# Designing a minibinder against ribosome-binding factor A

How does a small protein hold on to a surface where oily and charged side chains lie side by side? Covering a nonpolar group releases ordered water, but covering a charged one strips away water that the binder must replace with a suitable partner. Ribosome-binding factor A from Verrucomicrobiota poses this problem across a site made mostly of helices and strands.

Target sequence: MGERKIRVGELIKRELSMALHGRWRSESVAITLTEVDISPDLKKARVYYSVIGGREMVAKAGKFLMSVRNELRKIIGKNVVIKYTPELHFVYDPSVERGMKILEVLDELEQQEREEYEQTQQDCDGSQHSQDVDEA

The starting binder has 89 residues and meets the target with two helices.

Starting sequence: RRERLERAREELRQLLERRDQIGDLVRFMAEQARRFEEDDDGDDDDDDGDDDDDDRIILLIMYIRANQLFNIQTQQEIRISARLRALMR

A model of the two together, with the target as the first chain:
Amino acid sequence: MGERKIRVGELIKRELSMALHGRWRSESVAITLTEVDISPDLKKARVYYSVIGGREMVAKAGKFLMSVRNELRKIIGKNVVIKYTPELHFVYDPSVERGMKILEVLDELEQQEREEYEQTQQDCDGSQHSQDVDEA
Amino acid sequence: RRERLERAREELRQLLERRDQIGDLVRFMAEQARRFEEDDDGDDDDDDGDDDDDDRIILLIMYIRANQLFNIQTQQEIRISARLRALMR
């Protein structure tokens, strides 16, 4: 039962990808649809997309997808045999940025570990005349 | 710290699920390309290359983009996994 919703989501993802890159090739060149999550009542579809490029490309992609949303929904209704043609809600997939954030956290933790190692090395190297206690 | 490392490990698991979905898309595009080659076998009268070339170009673009994304996420996963393992020792 739950596997049939996953299958419908895959079909919609494939049909949207074909339509997007077929009819709007120039505008969609940097866009990849990564997942389609269909609501249980099949009335809404969250369409996750990823963008290759910087923040300007992400902004352009969002505006473009909003501008063609209704046309894409019509194409789905024609090409996919389902009881309801769902409303499309495009959601930016931040996975590339999330991966970059993890790498930044690792950079920080590695730098802290390196600094602790260097401090320990310097403390061990302090054998020159430190703390002469008096004599005579 | 260990808490930040555990959080990063969980985020990596979520990223791997997304990458697997892109891998499925890449396989789908490769399969569509094979179907075009099989359909082409008996119909090679038209060397025009007009509308049929558009369909092939679309499939190629889709495949290249999905591959680029998959490669980016795979490189991130490799770098994150190795460094996480070293830090969590």

All structures here are computed, so every effect on binding is a prediction rather than a measurement. Each step edits the binder and compares the result with the current lead, the best design up to that point.

## Step 1: L5D

Leu5, in the binder's first helix, rests against target Leu109. The predicted outcome of L5D is a large loss of affinity, and the starting design remains the current lead.

The variant cannot be placed on the target with confidence, so its contacts are unknown. A carboxylate beside a leucine would probably lose water without gaining a partner.

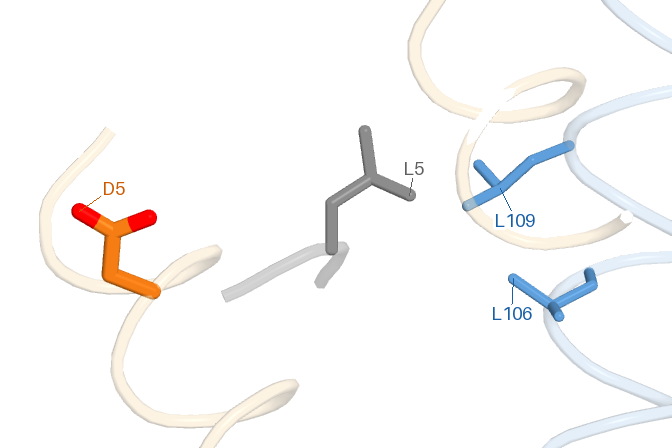
L5D laid onto the earlier design's pose near Leu106 and Leu109, with the old side chain gray, the new one orange and target residues blue. Only one of the repeated predictions is pictured each time, with dashes for its possible hydrogen bonds; only those that persist from model to model count as bonds in the text.

## Step 2: R18I

Arg18, in the first helix, forms salt bridges with target Glu35 and Asp93 and leans on Tyr48. For binding to the target, R18I is predicted to be neutral, and it is set aside.

Ile18 touches target Ser95 instead. Elsewhere, binder Ile58 reaches Met18 and binder Ile80 reaches Gly99, while binder Asp54 loses its bridge to Arg25. New packing may offset the lost bridges, which often contribute little when exposed to water.

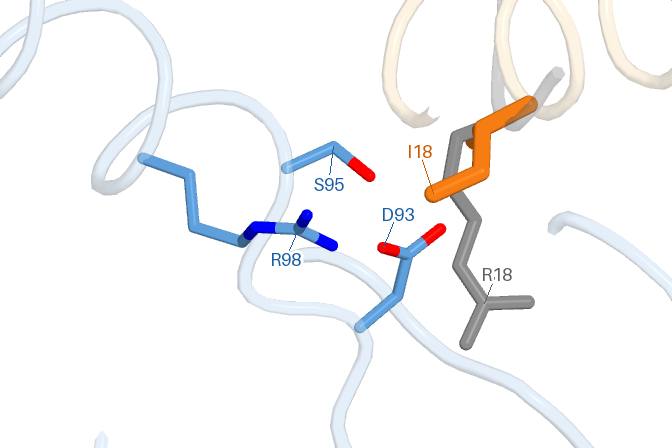
R18I near target Asp93, Ser95 and Arg98, with the old binder laid onto the new pose.

## Step 3: I61F and M62I

In the second helix, Ile61 has no lasting target contact, while Met62 lies against target Ser17, Met18 and His21. The prediction classes the double mutant as affinity-enhancing, and it becomes the current lead.

Phe61 reaches target His21 and Val29, and Ile62 keeps Ser17 and His21. Binder Asp55 and Ile58 now touch target Met18. The ring plausibly covers surface that isoleucine could not reach, although neither edit is tested alone.

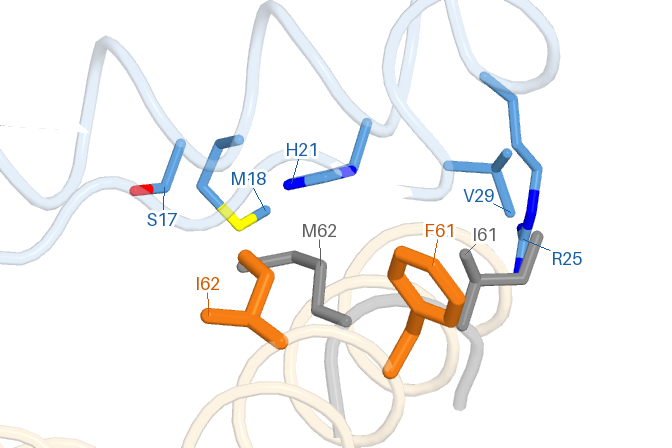
I61F and M62I with target Ser17, Met18, His21, Arg25 and Val29.

## Step 4: Q76N

Gln76, in the second helix, hydrogen-bonds to the backbone of target Val96 and sits against Gly99. Q76N brings a predicted loss of affinity and is dropped.

Asn76 only grazes target Val96, Gly99, Met100 and Leu103. It carries the same amide on a chain one methylene shorter, so the likely problem is reach: a hydrogen bond needs the right distance as well as the right groups.

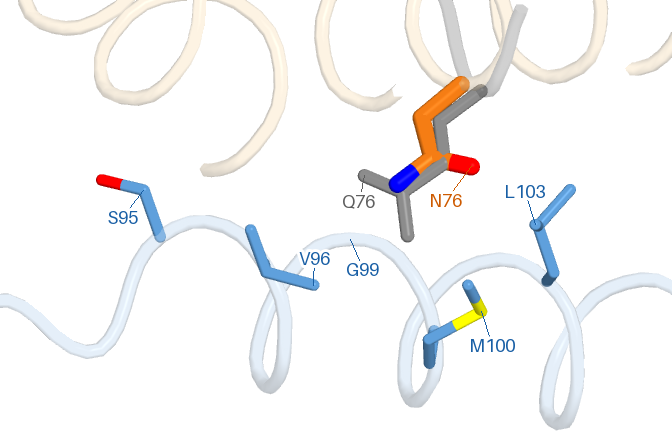
Q76N beside target Val96, Gly99, Met100 and Leu103.

## Step 5: Q21R and R83K

Gln21, in the first helix, brushes target Glu35. Arg83, in the second, rests on target Leu106 and forms salt bridges with Asp107 and Glu110. Together, Q21R and R83K are predicted to benefit binding, and both enter the current lead.

Arg21 still only brushes Glu35 in this model. Lys83 keeps the bridges and the Leu106 contact while adding packing against Leu103 and Glu110. Lysine may fit this mixed patch more closely, but the gain belongs to the pair.

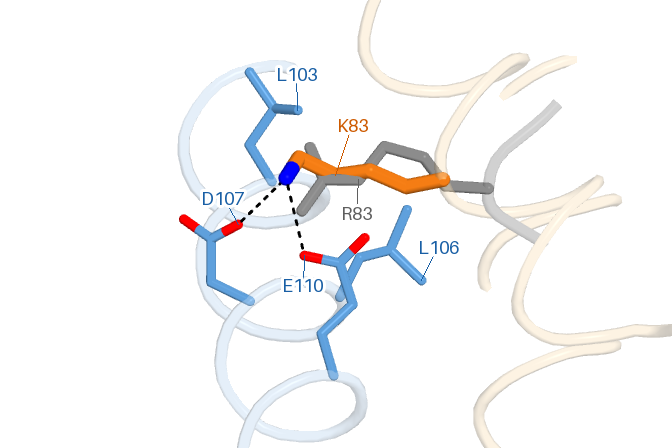
R83K among target Leu103, Leu106, Asp107 and Glu110.

## Step 6: L25F

Leu25, in the first helix, makes only glancing contact with target Leu33. The L25F mutant is classed as affinity-enhancing in the prediction and takes over as the current lead.

Phe25 lies against target Lys13, and binder Gln32 gains packing and a hydrogen bond with Arg14, though binder Ile80 leaves Leu106. Lysine has a hydrocarbon stem beneath its charge, which probably gives the larger ring a useful surface to cover.

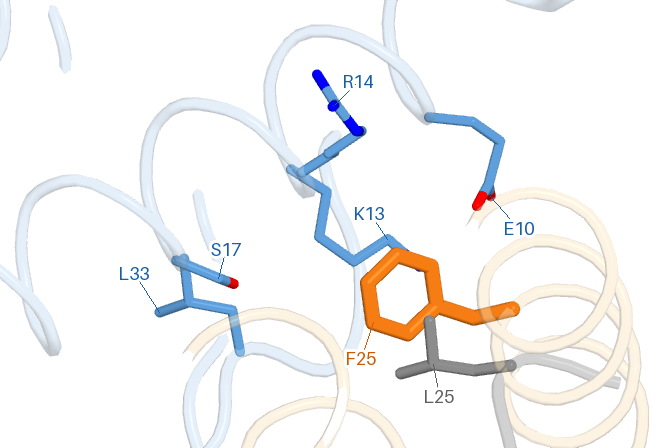
L25F with target Glu10, Lys13, Arg14, Ser17 and Leu33.

## Step 7: R18F and Q73L

Binder Arg18 now forms a salt bridge with target Asp93, and Gln73, in the second helix, skims Ser95 and Val96. The predicted outcome of R18F with Q73L is a loss of affinity, so neither is kept.

Phe18 contacts target Thr34, Asp93 and Ser95, and Leu73 contacts Val96, while binder Leu15 loses Arg98. Since isoleucine was tolerated at position 18, the missing bridge alone is an unconvincing explanation. The ring's bulk or the change at 73 could be responsible.

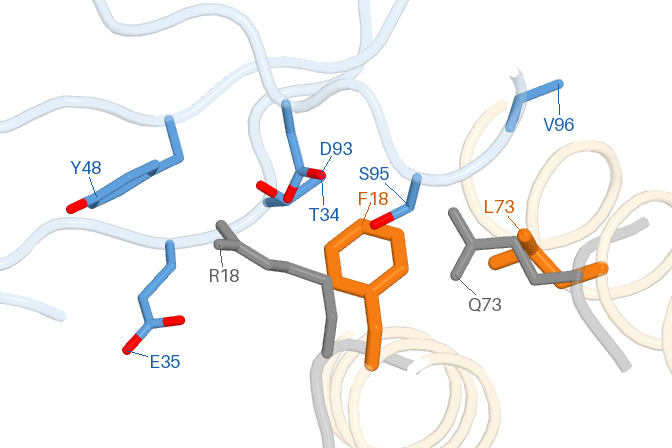
R18F and Q73L near target Thr34, Asp93, Ser95 and Val96.

## Step 8: D55R and R79E

In the second helix, Asp55 touches target Met18 and Arg79 touches target Leu103. The charge reversals D55R and R79E are together expected to be neutral for binding, and the current lead stands.

Arg55 comes close to the like charge of target Arg14, and binder Gln32 stops packing there, at no evident cost. Glu79 still touches Leu103, suggesting that this contact depends on the side chain's stem more than its tip.

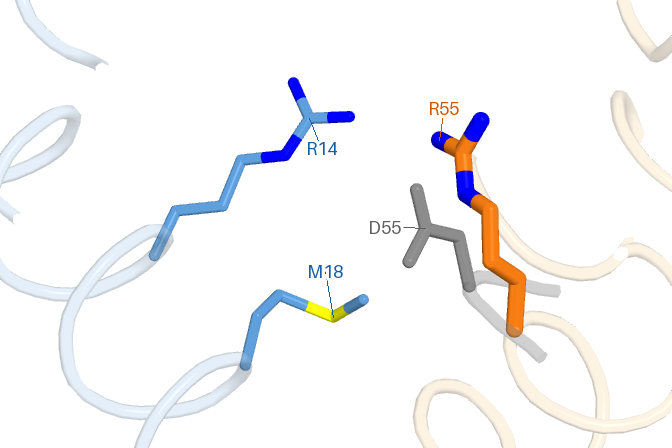
D55R near target Arg14 and Met18.

## Step 9: F28M and D55R

Phe28, in the first helix, lies on target Arg14, and binder Asp55 on Met18. The mutant carrying F28M and D55R is computed to be affinity-neutral and is not adopted.

The new methionine barely reaches target Glu10 and Arg14, while Arg55 rests on Met18. Binder Arg18 gains Tyr48 and binder Ile80 regains Leu106. Either the ring at 28 contributes little or these other contacts compensate.

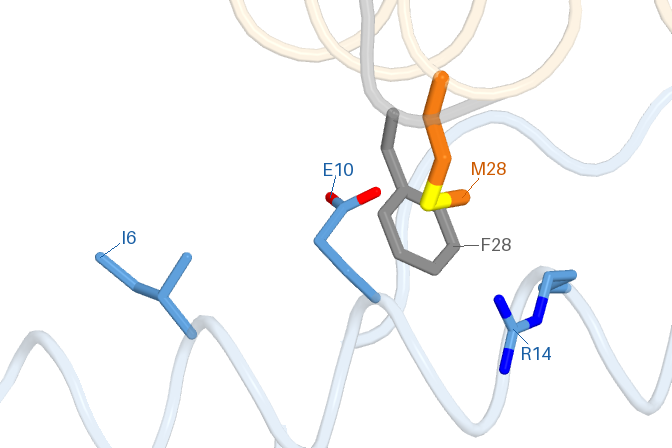
F28M with target Ile6, Glu10 and Arg14.

## Step 10: F28D and I62H

Binder Phe28 covers target Arg14, and in the current lead binder Ile62 fits against Ser17, Met18 and His21. F28D with I62H gives a predicted loss of affinity, and both are discarded.

Asp28 sits near the like charge of target Glu10. His62 hydrogen-bonds to Ser17 and retains His21 but leaves Met18; binder Leu59 also loses Met18, and binder Ile58 loses Gly22. Repulsion, poorer nonpolar packing or both could outweigh the new bond.

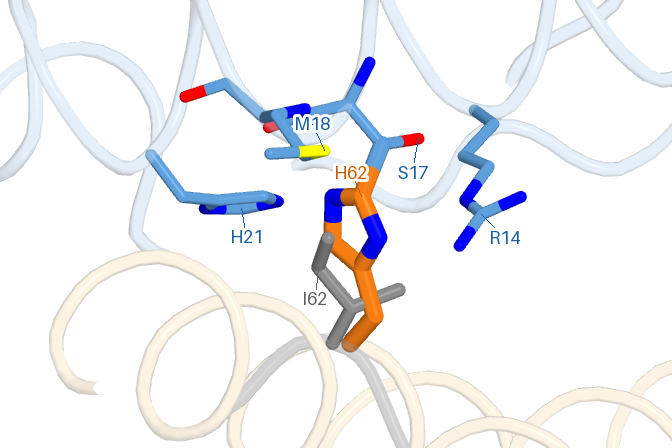
I62H beside target Arg14, Ser17, Met18 and His21.

## Step 11: Q32D and E37A

In the first helix, Gln32 lies against target Arg14 and hydrogen-bonds to it, whereas Glu37 has no regular target partner. For binding, Q32D with E37A is predicted to be neutral, and the pair is left behind.

Asp32 forms a salt bridge with Arg14, binder Met29 gains contact with that arginine, and Ala37 stays clear of the target. The bridge may be worth no more than the hydrogen bond it replaces, since a charge is costlier to take out of water.

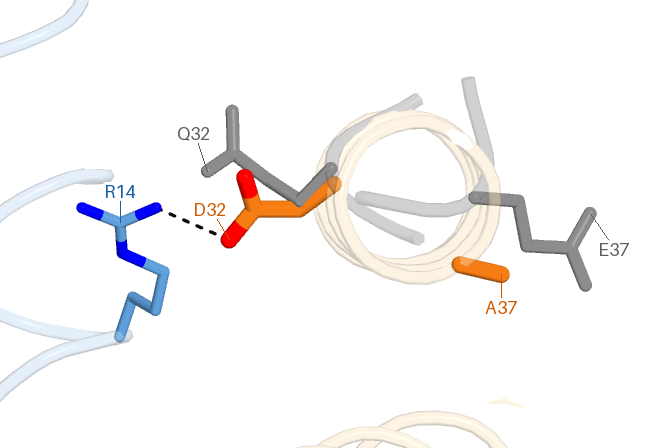
Q32D and E37A, shown with target Arg14.

## Step 12: L59W and K83I

In the second helix, Leu59 touches target Met18, while Lys83 lies across Leu103 and Leu106 and pairs with Asp107 and Glu110. The prediction classes the L59W and K83I mutant as strongly affinity-reducing, and the current lead stays.

No reliable bound arrangement emerges. Tryptophan may be too bulky beside Met18, and isoleucine cannot supply salt bridges, but the two possibilities cannot be separated.

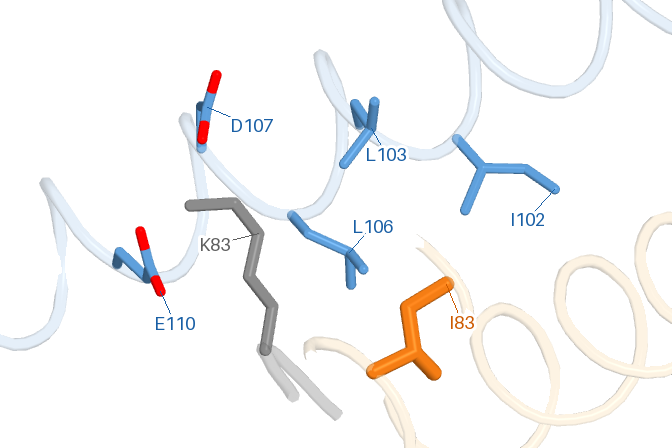
K83I laid onto the earlier design's pose, near target Leu103, Leu106, Asp107 and Glu110.

## Step 13: R65Q

Arg65, in the second helix, hydrogen-bonds to the backbone of target Val29 and touches Ile52. The predicted outcome of R65Q is essentially no change in affinity, so arginine remains.

Gln65 gives up Ile52 but hydrogen-bonds to target His21 and the backbone of Val29 and Ile31. This position appears to be served equally by a charged or a neutral hydrogen-bonding group.

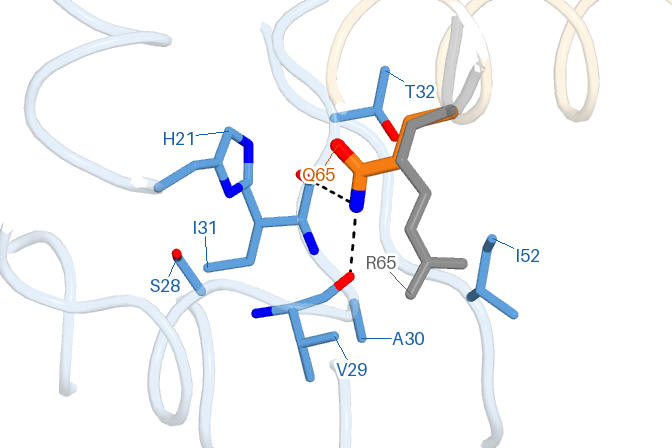
R65Q with target His21, Val29, Ile31 and Ile52.

## Step 14: I62K

Binder Ile62 nestles against target Ser17, Met18 and His21. For binding to the target, I62K is predicted to be highly detrimental, and it is rejected.

Lys62 keeps His21 but trades Ser17 and Met18 for packing and a hydrogen bond with Ser28. Binder Gln32 loses Arg14, and binder Asp55 loses Met18. Methionine and isoleucine both serve in leads, while the histidine and lysine variants fall behind, which suggests that this spot prefers a nonpolar side chain.

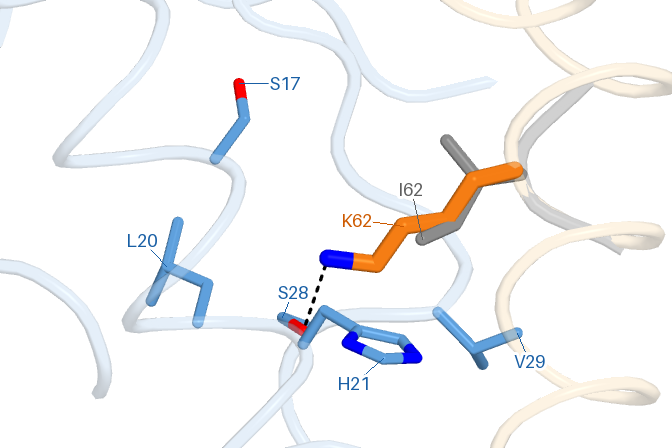
I62K near target Ser17, His21 and Ser28, with the old binder laid onto the new pose.

## Step 15: D24G and I57R

Neither Asp24 in the first helix nor Ile57 in the second keeps a contact with the target. The mutant with D24G and I57R is classed as affinity-neutral by the prediction and is passed over.

Gly24 and Arg57 find no stable partner either, which probably explains why such different chemistry matters so little.

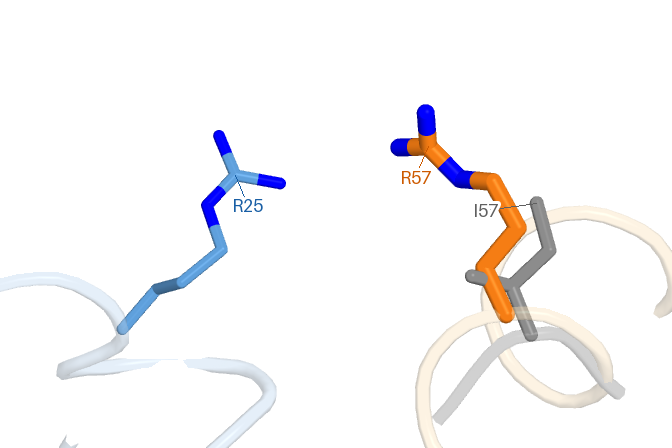
I57R, shown with target Arg25.

## Step 16: D55N

Binder Asp55 rests on target Met18. D55N gives no appreciable change in predicted affinity and is not carried forward.

Asn55 keeps the same contact. Together with the arginine variants, this suggests that position 55 has no strong charge preference.

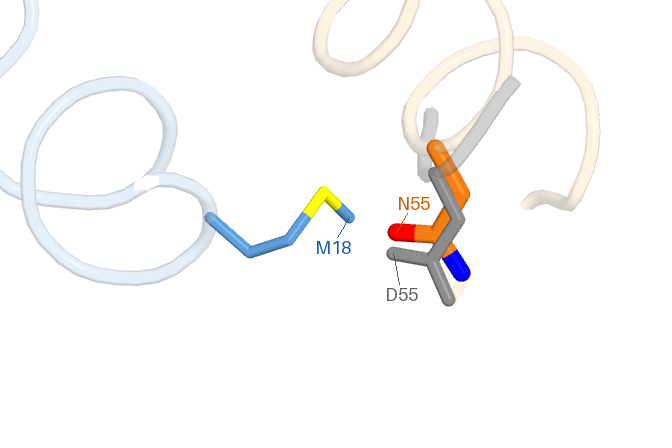
D55N beside target Met18.

## Step 17: F28M and R79E

Binder Phe28 contacts target Arg14, and binder Arg79 contacts Leu103. F28M with R79E is expected to be neutral for binding, leaving the current lead in place.

Methionine at 28 merely grazes target Glu10, Glu79 retains Leu103, and binder Ile80 regains Leu106. Each edit has now appeared in two neutral pairings, which favors real tolerance over chance cancellation.

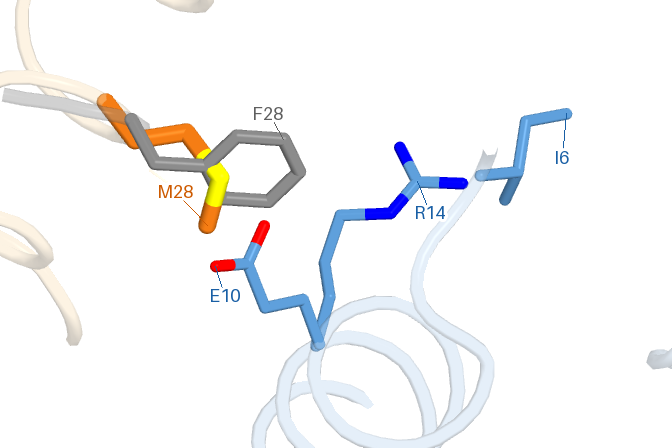
F28M near target Ile6, Glu10 and Arg14.

## Step 18: D24G

Binder Asp24 has no persistent target contact. The single mutant D24G is computed to be affinity-neutral, and aspartate stays.

Gly24 also makes no lasting contact, while binder Arg18 picks up target Tyr48. Glycine tends to destabilize helices, but no such cost shows in this comparison.

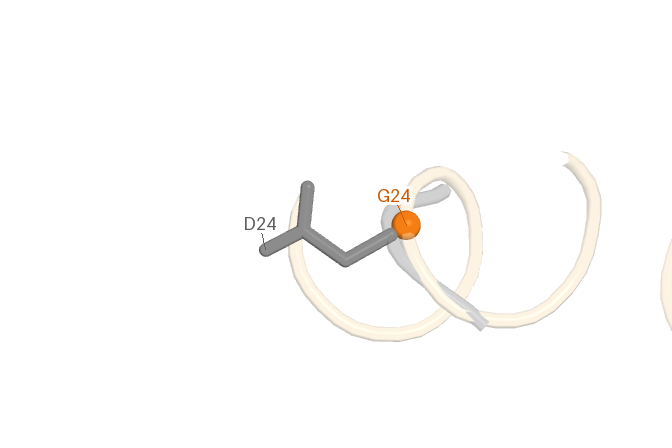
D24G, with no target residue close enough to be drawn.

## Step 19: R21K

In the current lead, binder Arg21 lies against target Glu35 and forms a salt bridge with it. The predicted outcome of R21K is little or no change in affinity, so arginine is retained.

Lys21 touches Glu35 without the bridge, while binder Phe28 gains Glu10 and binder Met29 gains Arg14. The bridge, absent when arginine first appeared here, may be a marginal interaction.

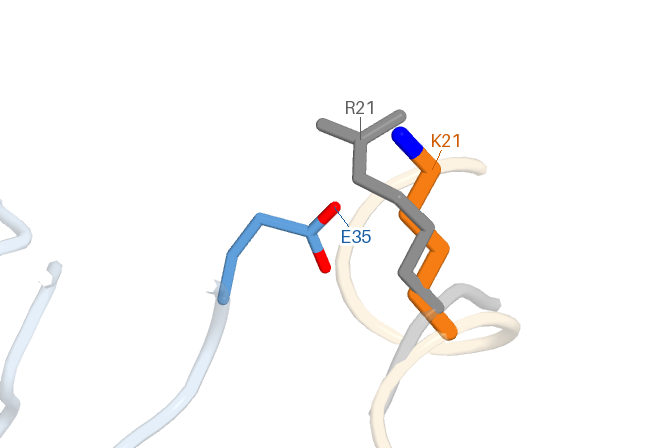
R21K beside target Glu35.

## The final design and what the target wants

The best design is the lead from step 6, carrying Q21R, L25F, I61F, M62I and R83K. It is predicted to bind far better than the start, with a confidently modelled interface.

Final sequence: RRERLERAREELRQLLERRDRIGDFVRFMAEQARRFEEDDDGDDDDDDGDDDDDDRIILLFIYIRANQLFNIQTQQEIRISAKLRALMR

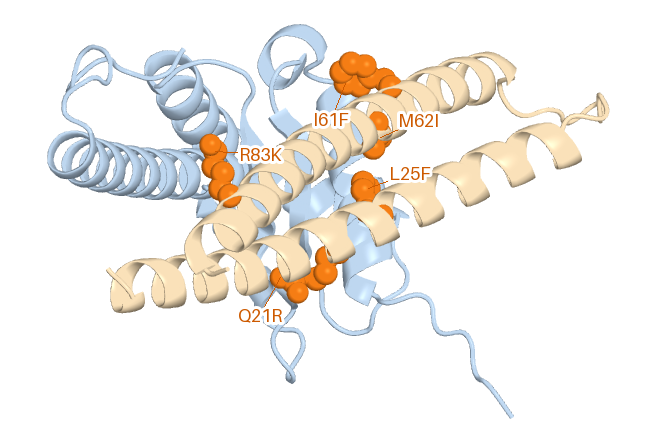
The final complex, with the target pale blue, the binder pale orange and side chains that differ from the start as orange spheres.

Along the target helix bearing Ile102, Leu103, Leu106 and Leu109, the predictions favor nonpolar cover. Binder Leu5 supplies it alongside Ile80, Leu84 and Leu87, although those three were never varied. Position 76 favors glutamine's reach to the Val96 backbone, and position 83 appears to suit a long cationic chain that crosses the leucines to meet Asp107 and Glu110.

Around target Ser17, Met18, His21 and Val29, the favored arrangement is an aromatic ring at binder position 61 with a nonpolar side chain at 62. Phenylalanine at 25 adds cover on target Lys13. Position 65 accepts arginine or glutamine for backbone hydrogen bonding, and positions 21, 24, 32, 55 and 79 tolerate the alternatives tried.

The predictions argue most clearly against aspartate at 5, lysine at 62 and a shortened amide at 76. They also disfavor R18F with Q73L, F28D with I62H, and especially L59W with K83I, without assigning blame within each pair. Overall, they favor close nonpolar packing and well-placed backbone hydrogen bonds over simply adding polar contacts.